Designing a minibinder for a Caenorhabditis thiol reductase

The starting design is a 76-residue minibinder that lays two helices against gamma-interferon-inducible lysosomal thiol reductase from Caenorhabditis. All structures and binding outcomes here are computed, and none has been checked by experiment.

Target sequence: MLAIISIASLAALTTAEDLVEVWGIAKCPDTTKFVRRQLLPFYNSFDTFPDDFKLEFHAVPAHGKTVNGTYINHCLHGAAECALNKLQMCSKKYIEQDSLVTIGCIQGKKKYKVRECAESQEGEHLLNDENAYRYHAAPNSAWIPWIQINGVRVQDAEKNLWKRVCELESMAQTEQCKNF

Starting design: MSLAKLFRKGLAIAMEEGDDEAAERFILFKIGIAMMKHEPNPSDPEARKKYKKLKKKAEKFVKKYLKKQKKKKKKK

Here is the predicted structure of the unmutated complex.
């Protein structure tokens, strides 16, 4: 009996949160434009987000295949792009706060010399997990950058992120959104 | 201001200025600190000492960087 009520409580915890998700490719010019013109300026205008709003970045390899238990990633712009994507996801995993700024800094660069997680099997597994999540959460994500708000693609958000996010109930009453 | 907020500000300035060297150092500090925090043996005195030293070094770096950037702003 309490388990059924617990299911309702869990649903309330999961449904009280707005979620914006961005799928990007580290060397994709369109992703880089979005990150520079929309994502980072929006993110940096806030000290903290409301507790019921989340913004997450997902790196996209072009293809992936498991070979002998190891996921091997291929990236549209070659191995250097996969290295940057792995560094972005390593940053997301290990940096508890403000990883998005680090992810944005990596975006569109030719290379970085940070080797730790990003040049390891751990980095490969992180990309594998991201790609599996993409096929689950965004199976029709043929165009990058791909933006979903609460599980629904919002194509206009690529050029109007502020408008689409500020329409959310979690965000509409923020200082940054009231004048938008 | 917390170390995380200082790094957010410093990295944003480095990106705006095109200072790739500073940006790489910020990323190195951020990832290195984060990975040491997730070390499997947090009770190891040597590991805790290394973690604290890295955090202190990172704090000195970002504070010095931000101070330099304020001086550049005033000069303009």
């Amino acid at each position: 009996m309490l388990a059924i009520i617990s299911i309702a409580s869990l649903a309330a915890l999961t449904t009280a949160e707005d979620l914006v998700e961005v799928w990007g490719i580290a060397k994709c010019p369109d992703t880089t434009k979005f990150v520079r013109r929309q994502l980072l300026p929006f993110y940096n205008s806030f000290d903290t987000f409301p507790d019921d709003f989340k913004l997450e970045f997902h790196a996209v390899p072009a293809h992936g295949k498991t070979v002998n238990g190891t996921y091997i990633n291929h990236c549209l712009h070659g191995a250097a792009e996969c290295a940057l994507n792995k560094l972005q996801m390593c940053s997301k995993k290990y940096i508890e706060q403000d990883s998005l700024v680090t992810i944005g800094c990596i975006q569109g660069k030719k290379k970085y010399k940070v080797r730790e997680c990003a040049e390891s099997q751990e980095g490969e597994h992180l990309l594998n997990d991201e790609n599996a999540y993409r096929y689950h959460a965004a199976p029709n994500s043929a165009w990058i950058p791909w933006i979903q708000i609460n599980g629904v693609r919002v194509q206009d958000a690529e050029k109007n992120l502020w408008k689409r996010v500020c329409e959310l109930e979690s965000m509409a009453q923020t200082e940054q959104c009231k004048n938008f | 201001m917390s170390l995380a907020k200082l790094f957010r500000k410093g990295l944003a300035i480095a990106m705006e200025e095109g200072d790739d060297e500073a940006a790489e150092r910020f990323i190195l500090f951020k990832i290195g600190i984060a990975m040491m925090k997730h070390e499997p043996n947090p009770s190891d005195p040597e590991a805790r000492k290394k973690y604290k030293k890295l955090k202190k070094k990172a704090e000195k770096f970002v504070k010095k960087y931000l101070k330099k950037q304020k001086k550049k702003k005033k000069k303009k």

On the binder's first helix, Arg8 forms a salt bridge with target Asp98, while Leu11 and Met15 rest against target Cys105. The second helix places Ile27, Ile31, Ala34 and Met35 on a largely nonpolar surface, flanked by salt bridges from Asp20 and Lys37 to target Lys109 and Glu96. Each substitution is made in the binder, on the running best, initially this design.

Q: Consider alanine in place of Arg8 and glutamine in place of Met15. Do they raise, lower or preserve binding?

A: They lower predicted binding. No reliable pose emerges, but alanine cannot keep the salt bridge to target Asp98, and glutamine may suit target Cys105 less than methionine does.

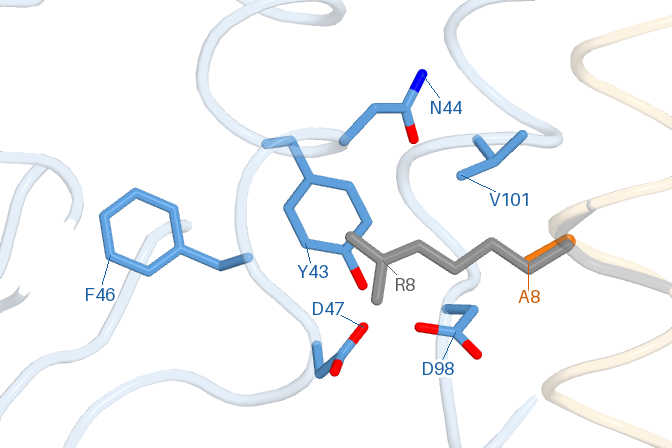
Alanine (orange) in place of Arg8 (gray), overlaid on the earlier pose, with target Asn44, Asp98 and Val101 in blue. The close-ups each come from a single predicted structure, whose polar contacts are dashed; the description keeps to bonds found in a majority of the models.

Q: What is the expected outcome of tyrosine in place of Glu24 and alanine in place of Ile31?

A: Binding is likely much impaired, and the pose is uncertain. Glu24 hydrogen-bonds to the backbone of target Lys113 and Ile31 touches target Leu87, so either loss could matter.

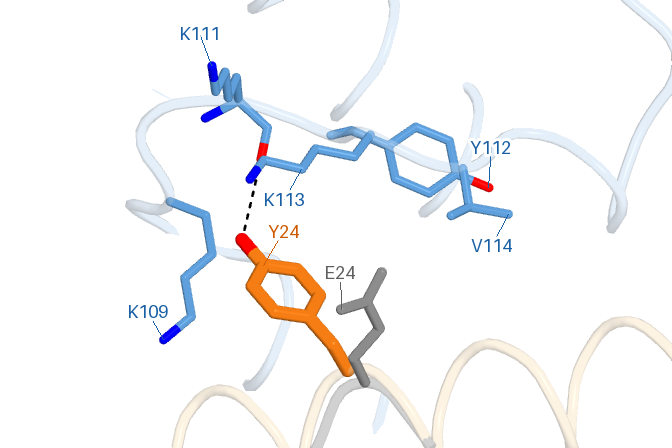
Tyrosine in place of Glu24, with target Lys109, Tyr112 and Lys113.

Q: What happens when the binder carries phenylalanine in place of Leu11?

A: Binding probably deteriorates. Leucine fits against target Val101 and Cys105, where a rigid ring may be too bulky, though no dependable pose confirms this.

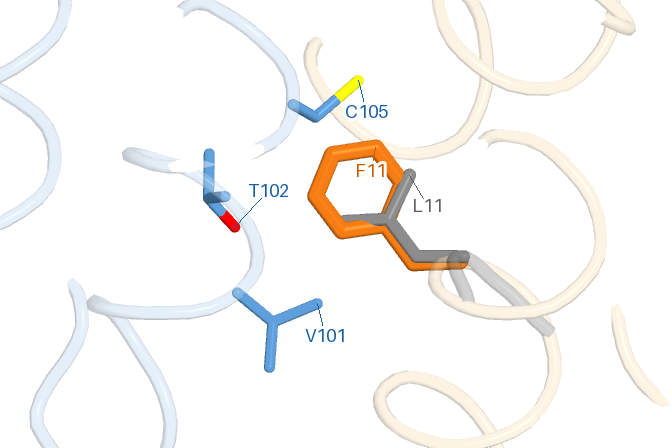
Phenylalanine in place of Leu11, overlaid on the earlier pose, with target Val101 and Cys105.

Q: Would asparagine in place of Leu11 and glutamine in place of Lys30 make a stronger or weaker candidate?

A: Weaker, the prediction suggests, with no settled pose. Asparagine brings a polar amide to a nonpolar contact, but Lys30's contacts with target Ile95 and Thr102 are also at stake.

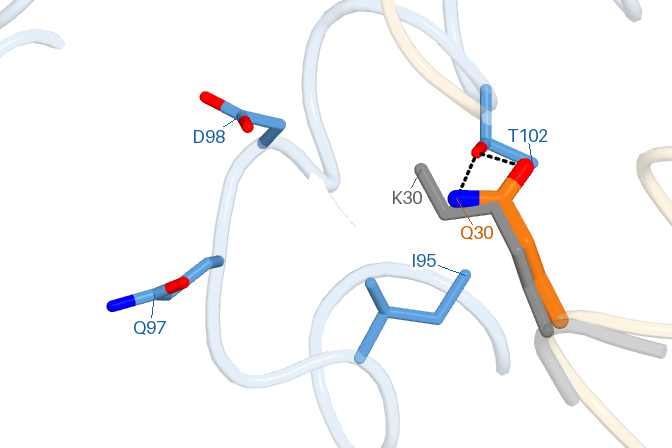
Glutamine in place of Lys30, with target Ile95 and Thr102.

Q: Would you expect asparagine in place of Ile31 to destabilise the complex?

A: Yes, severe destabilisation is predicted. The new pose is unclear, but burying an amide beside target Leu87 would plausibly strip away water without replacing its hydrogen bonds.

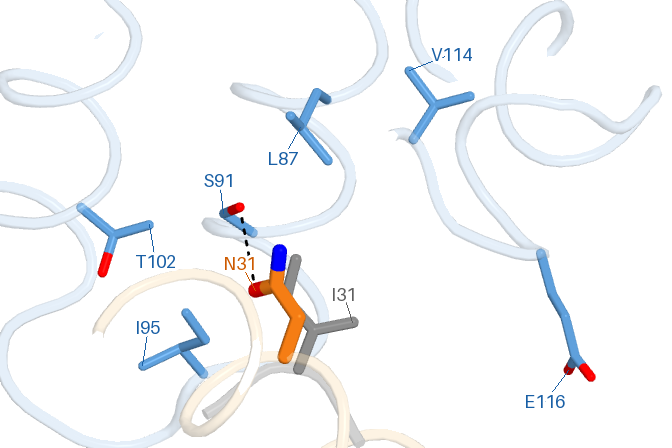
Asparagine in place of Ile31, with target Leu87, Ile95 and Val114.

Q: With valine in place of Arg8 and leucine in place of Ile27, would you call the binder stronger or weaker?

A: Weaker, as modelled, and its placement is doubtful. Valine cannot form a salt bridge, and leucine's different branching may disturb the fit against target Ile106 and Tyr112.

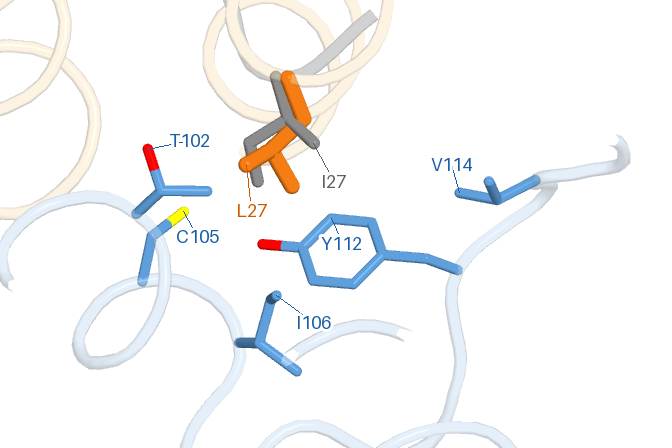
Leucine in place of Ile27, with target Thr102, Ile106 and Tyr112.

Q: Consider phenylalanine in place of Arg8. Does it raise, lower or preserve binding?

A: It lowers predicted binding. Arginine pairs with target Asp98, whereas the ring finds no lasting partner, suggesting that bulk cannot replace charge.

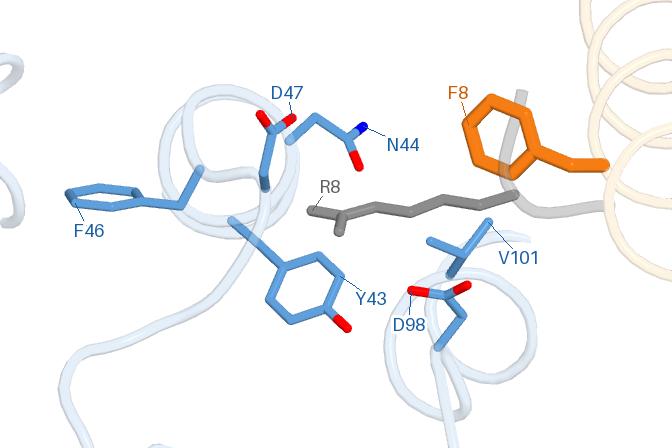
Phenylalanine in place of Arg8, with target Phe46 and Asp98.

Q: What outcome is expected from phenylalanine in place of Glu24 and tyrosine in place of Lys37?

A: Binding is likely impaired, with no trustworthy pose. The rings presumably forfeit the hydrogen bond to target Lys113 and the salt bridge to target Glu96.

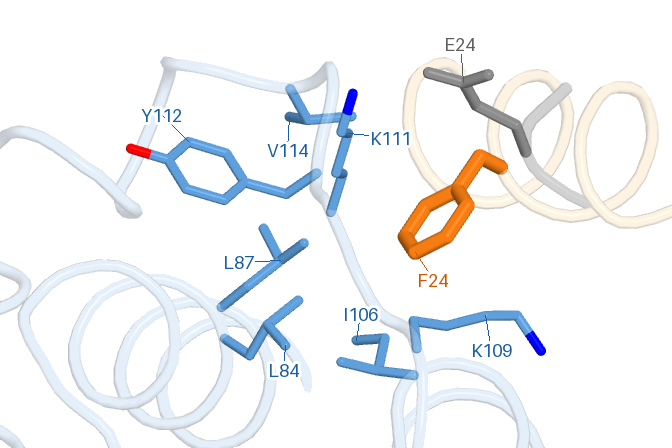
Phenylalanine in place of Glu24, with target Lys109 and Tyr112.

Q: What happens with leucine in place of Ala4 and valine in place of Arg8?

A: Binding probably deteriorates, and the pose is unresolved. Ala4 only grazes target Gln97. Losing arginine's salt bridge could suffice, although leucine's own effect is unknown.

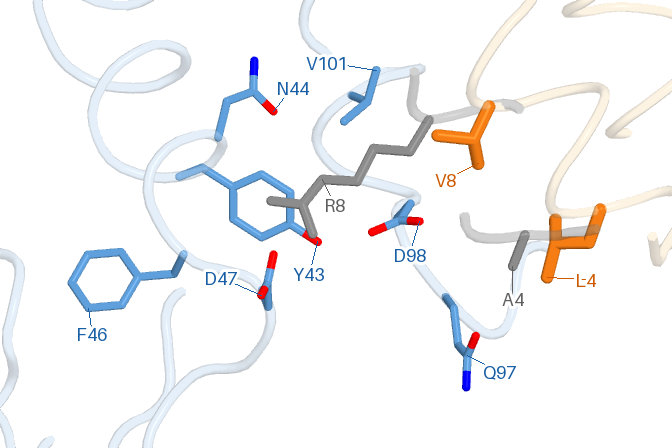
Leucine and valine in place of Ala4 and Arg8, with target Gln97 and Asp98.

Q: Would arginine in place of Leu28 make a stronger or weaker candidate?

A: Far weaker, by prediction. Leu28 merely brushes target Glu116 and the variant cannot be placed reliably, so the contacts do not explain the drop.

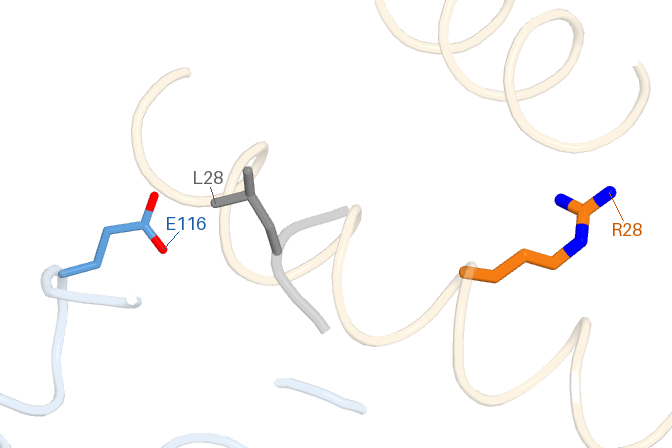
Arginine in place of Leu28, overlaid on the earlier pose, with target Glu116.

Q: Would you expect tyrosine in place of Met15 and arginine in place of Ile31 to destabilise the complex?

A: Yes, the predicted loss is large, with no clear pose. A charge beside target Leu87 or a bulky ring at target Cys105 could be responsible.

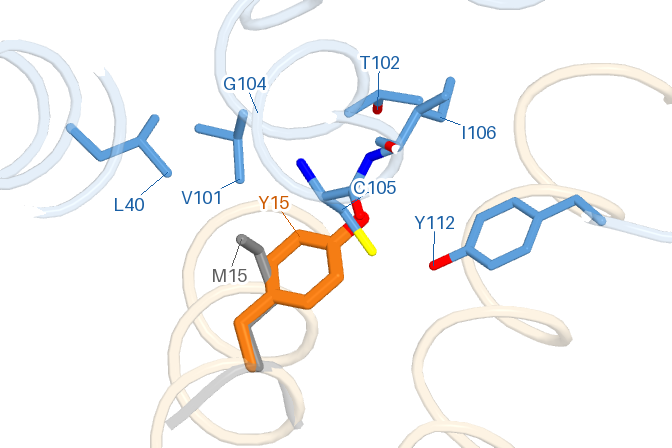
Tyrosine in place of Met15, overlaid on the earlier pose, with target Leu40 and Cys105.

Q: With isoleucine in place of Ala12, would you call the binder stronger or weaker?

A: Much stronger, as modelled. Alanine has no consistent contact, while isoleucine reaches target Asn44, probably filling unused space. This design becomes the running best.

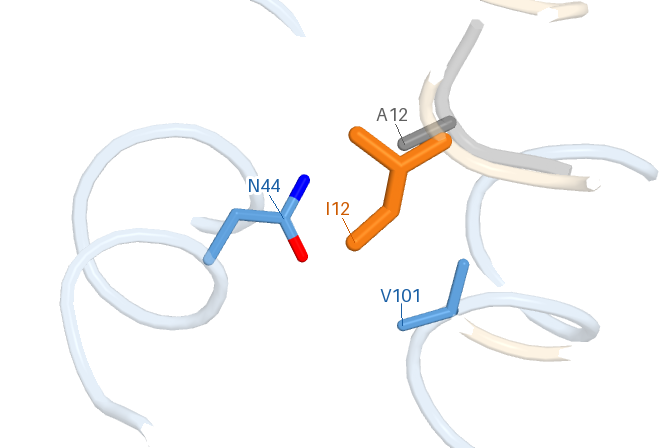
Isoleucine in place of Ala12, with target Asn44 and Val101.

Q: Consider glutamine in place of Lys30 alone. Does it raise, lower or preserve binding?

A: It raises predicted binding and is carried forward. Glutamine keeps the contact with target Ile95 and the hydrogen bond to target Thr102, perhaps without the cost of partly burying a charge. Elsewhere, Ala4, Arg8 and Lys37 gain contacts, while Ile27 leaves target Cys105. The earlier paired loss therefore probably reflects asparagine at binder position 11.

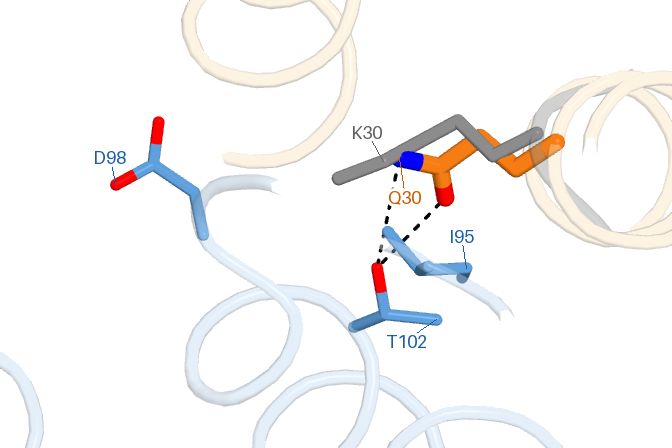
Glutamine in place of Lys30, with target Ile95, Asp98 and Thr102.

Q: What is the expected outcome of phenylalanine in place of Met35?

A: Binding is likely impaired. Both side chains meet target Tyr94, Glu116 and Cys117, so these contacts explain little, though Lys37 loses its packing against target Glu96.

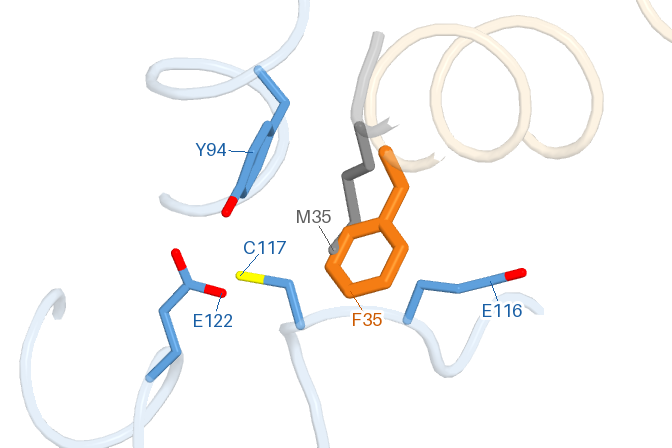
Phenylalanine in place of Met35, with target Tyr94, Glu116 and Cys117.

Q: What happens with isoleucine in place of Glu24 and serine in place of Ile27?

A: Binding probably deteriorates sharply. Both still touch target Tyr112, but position 24 loses target Lys113, and little serine misses target Leu87, Thr102 and Ile106. Asp20's salt bridge also breaks, and Ile31's new contact with target Thr102 apparently cannot compensate.

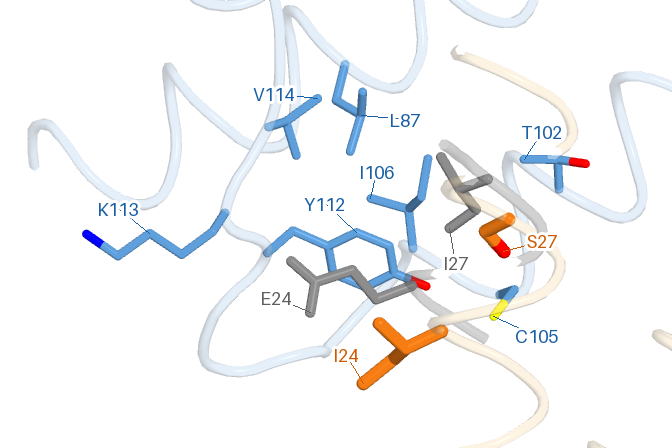
Isoleucine and serine in place of Glu24 and Ile27, with target Ile106, Tyr112 and Lys113.

Q: Would leucine in place of Ile27 and glutamine in place of Met35 make a stronger or weaker candidate?

A: Far weaker, the prediction suggests. Leucine loses target Leu87, glutamine loses target Cys117, and Ala4 slips from target Gln97. Poorer nonpolar packing is a plausible cause, though neither substitution is isolated.

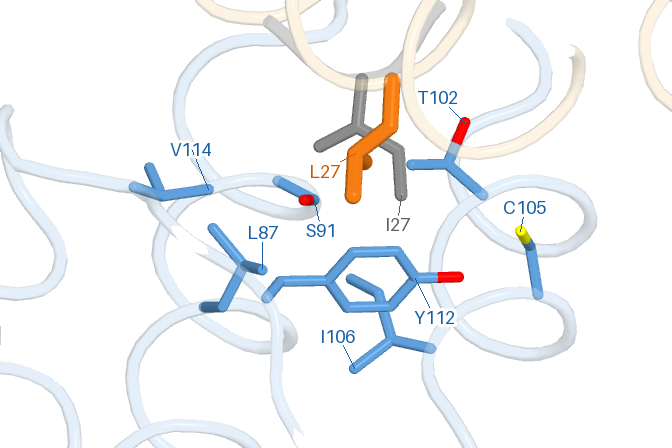
Leucine in place of Ile27, with target Leu87, Ile106 and Tyr112.

Q: Would you expect leucine in place of Ile31 and lysine in place of Gly32 to destabilise the complex?

A: No, it is likely stabilised, and both are kept. The old residues only skim the target in the running best, whereas leucine settles against target Tyr94 and Glu116, and lysine also reaches Glu116. Lysine may steady the helix better than glycine, but the credit cannot be divided.

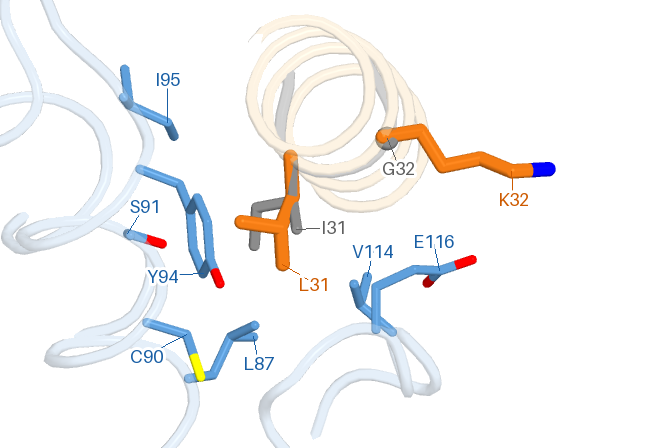
Leucine and lysine in place of Ile31 and Gly32, with target Tyr94 and Glu116.

Q: With arginine in place of Ile12, would you call the binder stronger or weaker?

A: Weaker, as modelled. Arginine only brushes target Asn44, suggesting that a compact nonpolar group fits better. Binder Arg8 gains target Val101 but loses its hydrogen bond to target Asn44 and its packing against target Asp98.

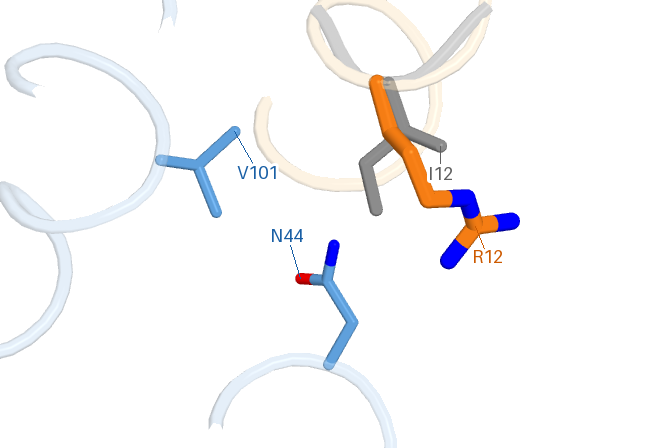
Arginine in place of Ile12, with target Asn44 and Val101.

The overall best carries Ile12, Gln30, Leu31 and Lys32. Its interface is confidently modelled, and its predicted binding far exceeds that of the start.

Final design: MSLAKLFRKGLIIAMEEGDDEAAERFILFQLKIAMMKHEPNPSDPEARKKYKKLKKKAEKFVKKYLKKQKKKKKKK

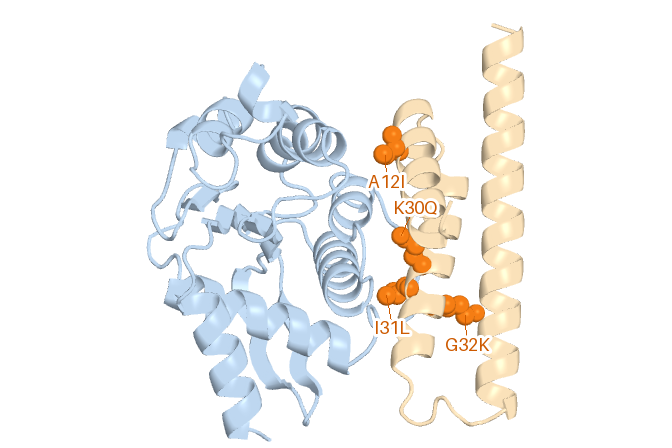
The final complex, with the target pale blue, the binder pale orange and substituted side chains as orange spheres.

Against this target, the predictions favor a closely fitted nonpolar core. Binder Leu11 and Met15 cover target Cys105, Ile12 meets target Asn44, and Ile27 sits among target Leu87, Ile106 and Tyr112. Leu28 touches target Val114, while Leu31, Ala34 and Met35 gather around target Tyr94.

Around that core they favor matched polar groups: binder Arg8, Asp20 and Lys37 opposite target Asp98, Lys109 and Glu96, Glu24 at the backbone of target Lys113, and neutral Gln30 at target Thr102. Lys32 beside target Glu116 is favored at least in company with Leu31.

They argue against removing binder Arg8, placing phenylalanine at positions 11 or 35, or placing arginine at 12 or 28. Glu24 and Ile27 seem worth keeping, though that evidence comes from paired substitutions, and position 31 should stay sizeable and nonpolar.